Side-chain changes in a minibinder against Solibacillus heme oxygenase

The starting design was a helical minibinder of 77 residues, directed at a heme oxygenase from an unclassified Solibacillus.

Target: MYTVTNRILVKKGMGHKMAPAFTSGKALLNWGGFHKVEVNVCTQDEAHDEMNVMMYWDTLEQFEAWRASDDFKAAHSRGSEGSGGHGESPVISNRVVISEIVAVLA

Starting design: SSMSPEEEADYQEAARETMKYFAEGFVEVDGKGASFDSLEREFMSFLKFLRENQGIYIVLNDADKAELRKFREKAKQ

Here is the predicted structure of the unmutated complex.
Amino acid sequence: MYTVTNRILVKKGMGHKMAPAFTSGKALLNWGGFHKVEVNVCTQDEAHDEMNVMMYWDTLEQFEAWRASDDFKAAHSRGSEGSGGHGESPVISNRVVISEIVAVLA
Amino acid sequence: SSMSPEEEADYQEAARETMKYFAEGFVEVDGKGASFDSLEREFMSFLKFLRENQGIYIVLNDADKAELRKFREKAKQ
Repeated sequence: MYTVTNRILVKKGMGHKMAPAFTSGKALLNWGGFHKVEVNVCTQDEAHDEMNVMMYWDTLEQFEAWRASDDFKAAHSRGSEGSGGHGESPVISNRVVISEIVAVLA
Repeated sequence: SSMSPEEEADYQEAARETMKYFAEGFVEVDGKGASFDSLEREFMSFLKFLRENQGIYIVLNDADKAELRKFREKAKQ
């Protein structure tokens, strides 16, 4: 099993308010190999909040199939509604980290 | 492109919850100096991020935008 974690730095104080949005997409529940998505928030840094959007997948091929899907790509290509593109952003930066789960105590 | 009524209702609820939490946080962080135009621009940028990075598609209708305005007015009190 693999985690695909998007580590997202946001404006200080915004982490807990922005985090629930990342569990709002129910279509993902129907994808083969998808297990769950969870979001944690680290508030220890004084300059930023960090959201970690953690996806759990049986295999990387299944994750990649979702990322390459027409459903995912259609969300990217939709409408001029979504963007000023050049405005203010509450997101400072993000980094995707892919890890294999190799040991579990539960 | 045919969405079931249940899927459409789920998307509308997700949009309203996302907007509500974001507006609450924005007002708490930016305080009494917050403007509606800044709140709207930052929220639209956040929706773009959700779409591009997570495949999560949320669209505000006119009623949602009016609700954002109500959040700003409450924050002034």

Every structure and binding outcome described here was computed, and none was measured. The binder lay on the target mainly through its first two helices. Its F22, F46, F49 and L50 met a nonpolar surface that included target I8, M14, M18, A21, F22, P90 and V91. Around this patch, binder D10 and E24 formed salt bridges with target K26 and K17, while binder D30 and E42 both paired with target K11. Each new design was compared with the best one so far, called the working design.

1. T18F replaced a helix 1 threonine that rested on target A21. The design ranked far worse, and the model could not place it with confidence. A phenyl ring was probably too bulky for a position so close to the target helix.

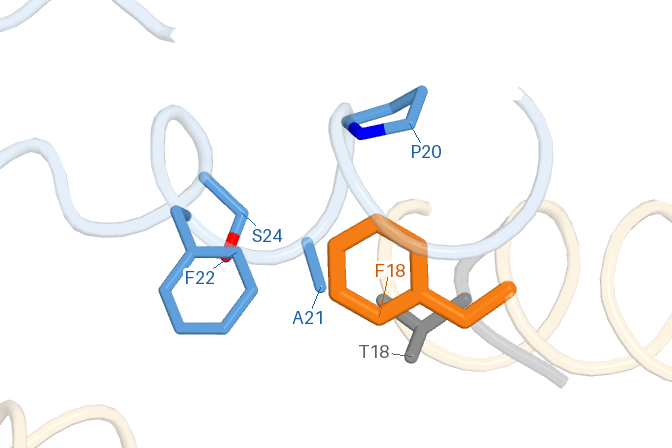
T18F near target P20, A21, F22 and S24, with the old side chain in gray, the new one in orange and target residues in blue. Dashes in these pictures mark polar contacts in a single prediction; only those that persist from model to model count as bonds in the text.

2. Q54T changed a helix 2 glutamine lying against target F22. The modelled interaction became much weaker, although threonine still met that ring and binder N53 gained a hydrogen bond to target N6. The contacts did not explain the loss, but a short, β-branched side chain may have fitted this site poorly.

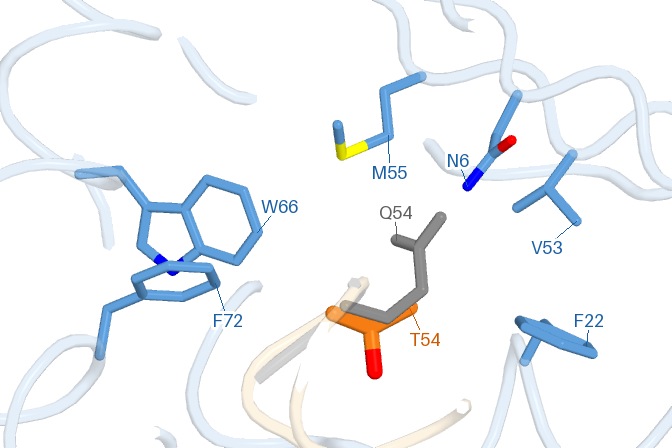
Q54T among target N6, F22, V53, M55, W66 and F72.

3. F22Y/F49Y added hydroxyls to two binder rings, the first touching target M14, M18 and P90, the second target I8, F22, V91 and N94. The pair badly underperformed in silico. Y22 kept its partners and Y49 exchanged target N94 for a hydrogen bond to N6, while binder S38 and S45 lost their bonds to target E88 and S89. Burying a hydroxyl may have been costly at either site.

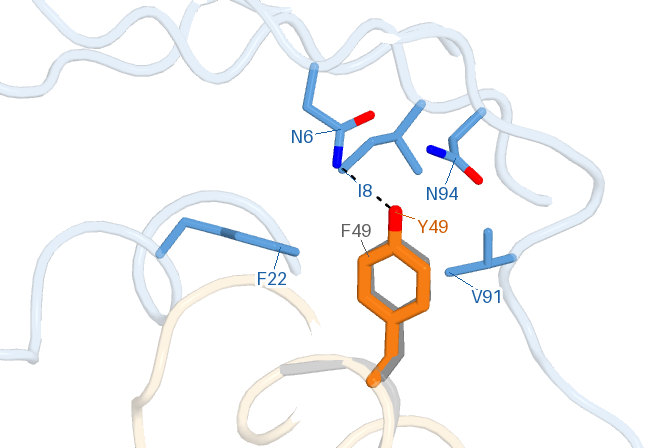
F49Y with target N6, I8, F22, V91 and N94.

4. R41N shortened a helix 2 residue that only grazed target E88. The ranking was essentially unchanged, and the starting design was retained. Asparagine brushed target H86 and E88, and binder S45 lost its hydrogen bond to target S89. Neither that bond nor the arginine appeared critical.

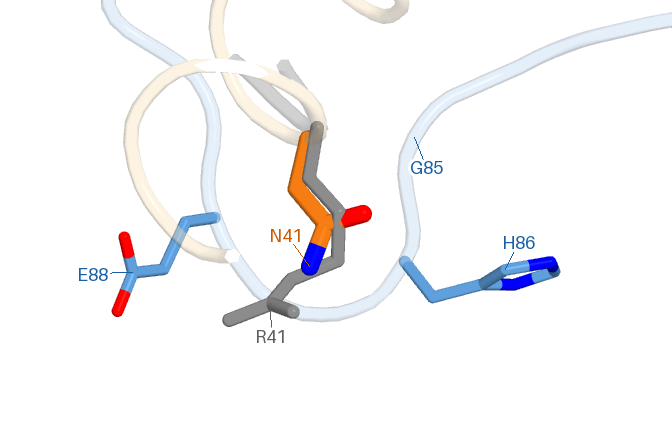
R41N beside target G85, H86 and E88.

5. E24R/G25S altered adjacent helix 1 residues: E24 formed a salt bridge with target K17, and G25 lightly touched target M14 and K17. The changes were expected to reduce affinity sharply, and no reliable binding arrangement emerged. Arginine may have repelled the lysine, or serine may have crowded a gap that glycine left open.

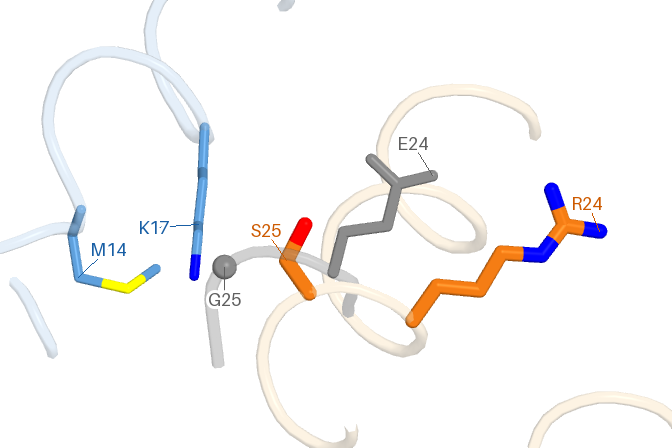
E24R/G25S next to target M14 and K17.

6. E52V/I58V changed a helix 2 glutamate resting on target H76 and a loop isoleucine that skimmed target S24. This design ranked far below the working design, with its position on the target uncertain. Valine suits helices less well than glutamate and could have disturbed helix 2, though the loop change may also have contributed.

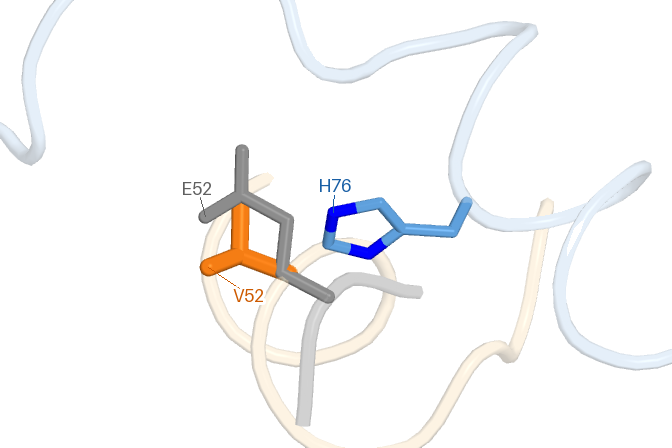
E52V beside target H76.

7. F49Q put a polar amide in place of the binder ring nestled among target I8, F22, V91 and N94. The modelled interaction was greatly weakened, and the complex was no longer confidently predicted. Glutamine probably could not replace the broad nonpolar surface of phenylalanine in this pocket.

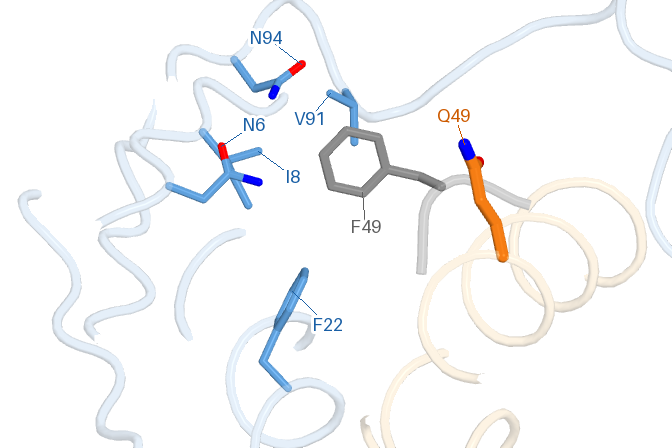
F49Q laid onto the earlier design's pose, with target N6, I8, F22, V91 and N94.

8. F22L substituted leucine for the binder ring contacting target M14, M18 and P90. It underperformed by a wide margin in silico and yielded no dependable placement. Since leucine is also hydrophobic, the site seemed to need the size and flat face of a ring, against which methionine and proline pack well.

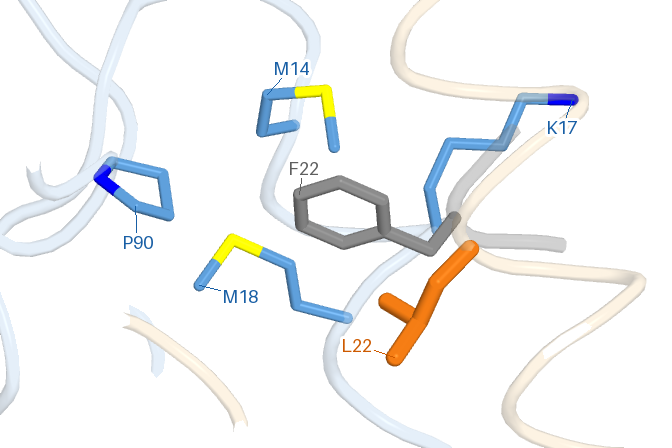
F22L with target M14, K17, M18 and P90.

9. F46L/L50I changed two helix 2 residues that both covered target A21 and F22, with F46 also reaching target M18. The design ranked much worse, and how it would sit was unclear. A smaller side chain at 46 or different branching at 50 could have spoiled the fit, but neither was tested alone.

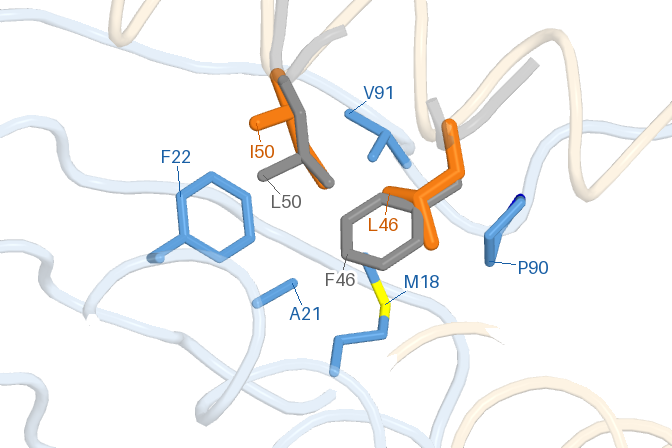
F46L/L50I facing target M18, A21, F22, P90 and V91.

10. Y21N/R51K replaced a helix 1 tyrosine lying over target K17 and P20 and a helix 2 arginine touching target A75. The pair performed about as well in silico as the working design and was not adopted. N21 kept only target K17, and K51 still met target A75. Binder E42 gained contact with target P90, while binder S38 and Y57 lost target E88 and R78. Both positions seemed to allow some variation, unless opposing effects cancelled.

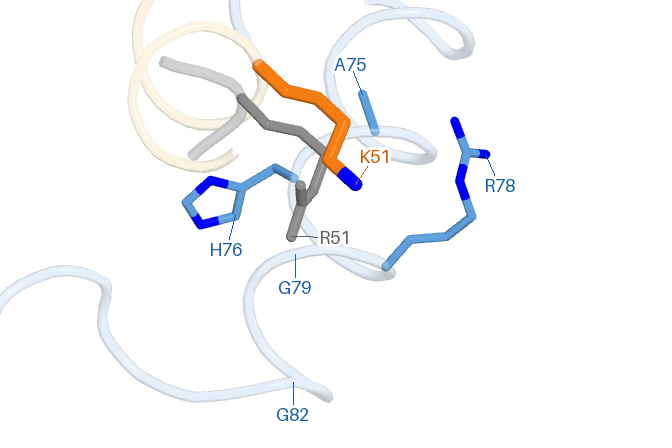
R51K near target A75, H76, R78, G79 and G82.

11. M44Q changed a helix 2 methionine that had no consistent contact with the target. The modelled interaction became much stronger, and this became the working design. Glutamine made no lasting contact either, but binder N53 gained a hydrogen bond to target N6 and binder I56 settled against target G25. The benefit was presumably indirect, perhaps a shift in how helix 2 sat. The new hydrogen bond was an incomplete explanation, since design 2 also had it.

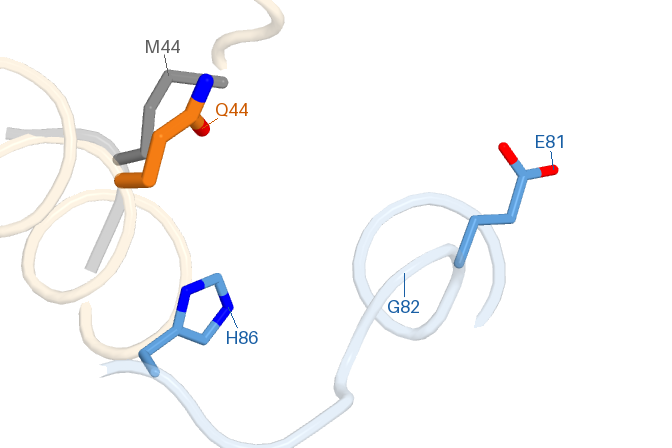
M44Q with target E81, G82 and H86.

12. Y21K, made on the M44Q background, replaced the binder tyrosine over target K17 and P20. It ranked worse. Lysine kept both contacts, but binder D30 lost its salt bridge with target K11. As neutral asparagine had been tolerated in design 10, a positive charge beside target K17 was a likelier cause than loss of the ring.

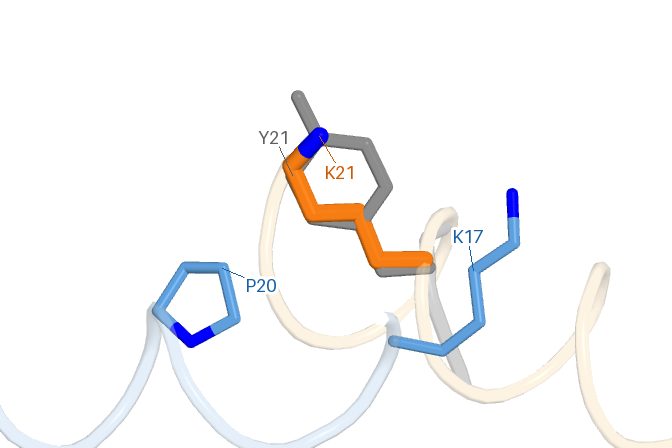
Y21K against target K17 and P20.

13. R51A/E67L changed the binder arginine, which now only brushed target F72 and A75, and a helix 3 glutamate with no regular target contact. The pair outperformed the working design in silico and was carried forward with M44Q. A51 lightly touched target F72, A75, H76 and G79, while L67 stayed off the interface. Removing a long, positive side chain near target R78 may have helped, or leucine may have steadied the binder, so neither change could be credited alone.

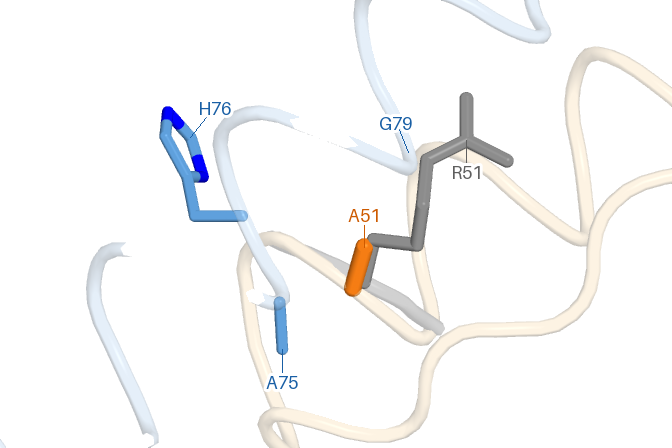
R51A near target A75, H76 and G79.

14. E52T, added to M44Q/R51A/E67L, replaced the binder glutamate on target H76. The modelled interaction weakened. Threonine kept that contact and added a hydrogen bond to it involving the backbone, but binder N53 and I56 lost target N6 and G25. Like valine in design 6, threonine is β-branched and may have unsettled this end of helix 2.

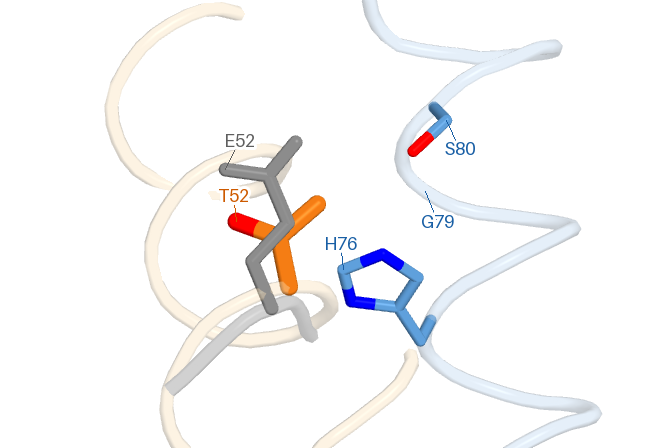
E52T with target H76, G79 and S80.

15. Q54S shortened the binder glutamine resting on target F22. The change was expected to reduce affinity. Serine only grazed target F22, W66 and F72, although binder Y57 picked up target A74. Together with design 2, this suggested that the site needed the length of glutamine to fill it.

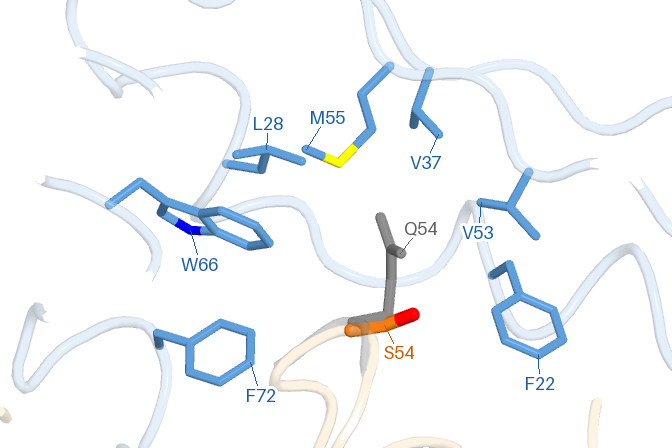
Q54S among target F22, L28, V37, V53, M55, W66 and F72.

16. S2L/T18I changed an N-terminal serine that had no stable target contact and the binder threonine on target A21. The result ranked far worse. L2 brushed target D71, I18 reached target S24 as well as A21, and binder N53 lost its bond to target N6. As in design 1, extra bulk at 18 may have displaced the binder, though an effect of S2L could not be excluded.

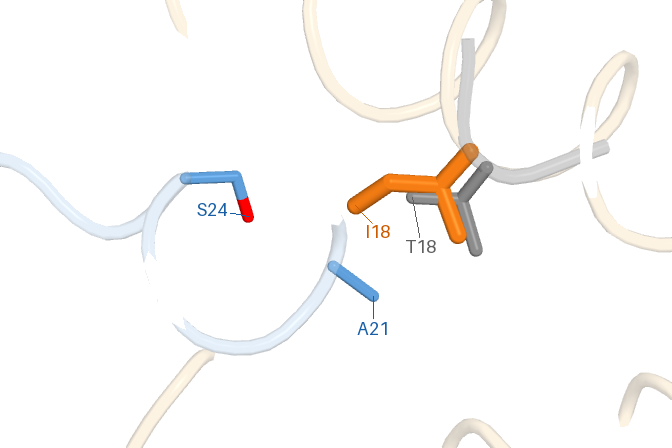
T18I against target A21 and S24.

The best design overall was design 13, carrying M44Q/R51A/E67L. It ranked far better than the start, and its interface was predicted with confidence.

Final design: SSMSPEEEADYQEAARETMKYFAEGFVEVDGKGASFDSLEREFQSFLKFLAENQGIYIVLNDADKALLRKFREKAKQ

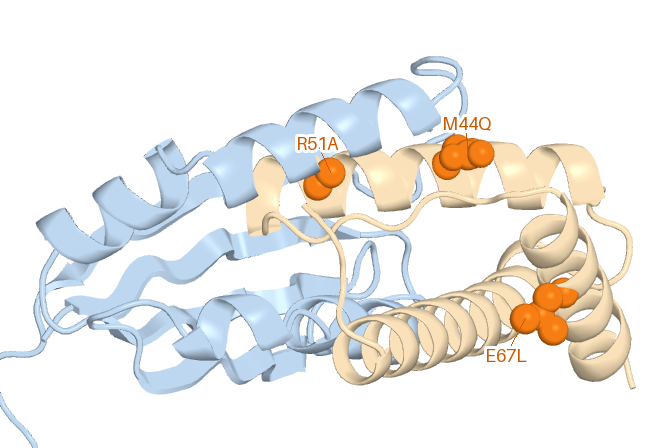
The final complex, with the target in pale blue, the binder in pale orange and the side chains that differ from the start as orange spheres.

For this target, the predictions favored a closely fitted nonpolar center: phenylalanine at binder 22 against target M14, M18 and P90, and at binder 49 against target I8, F22 and V91. Binder F46 and L50 over target A21 and F22 also looked worth keeping, on the evidence of a paired change. Around this center they favored a small residue at binder 18, glutamate at 52 and the reach of glutamine at 54. The best model retained acidic partners for target K11, K17 and K26, although none was tested alone.

The predictions disfavored smaller or more polar replacements for the central rings, bulk at binder 18, β-branching at 52, short side chains at 54, and positive charge facing target K17. The gains came from positions at or beyond the edge of the interface, with glutamine at binder 44 and with alanine at 51 paired with leucine at 67.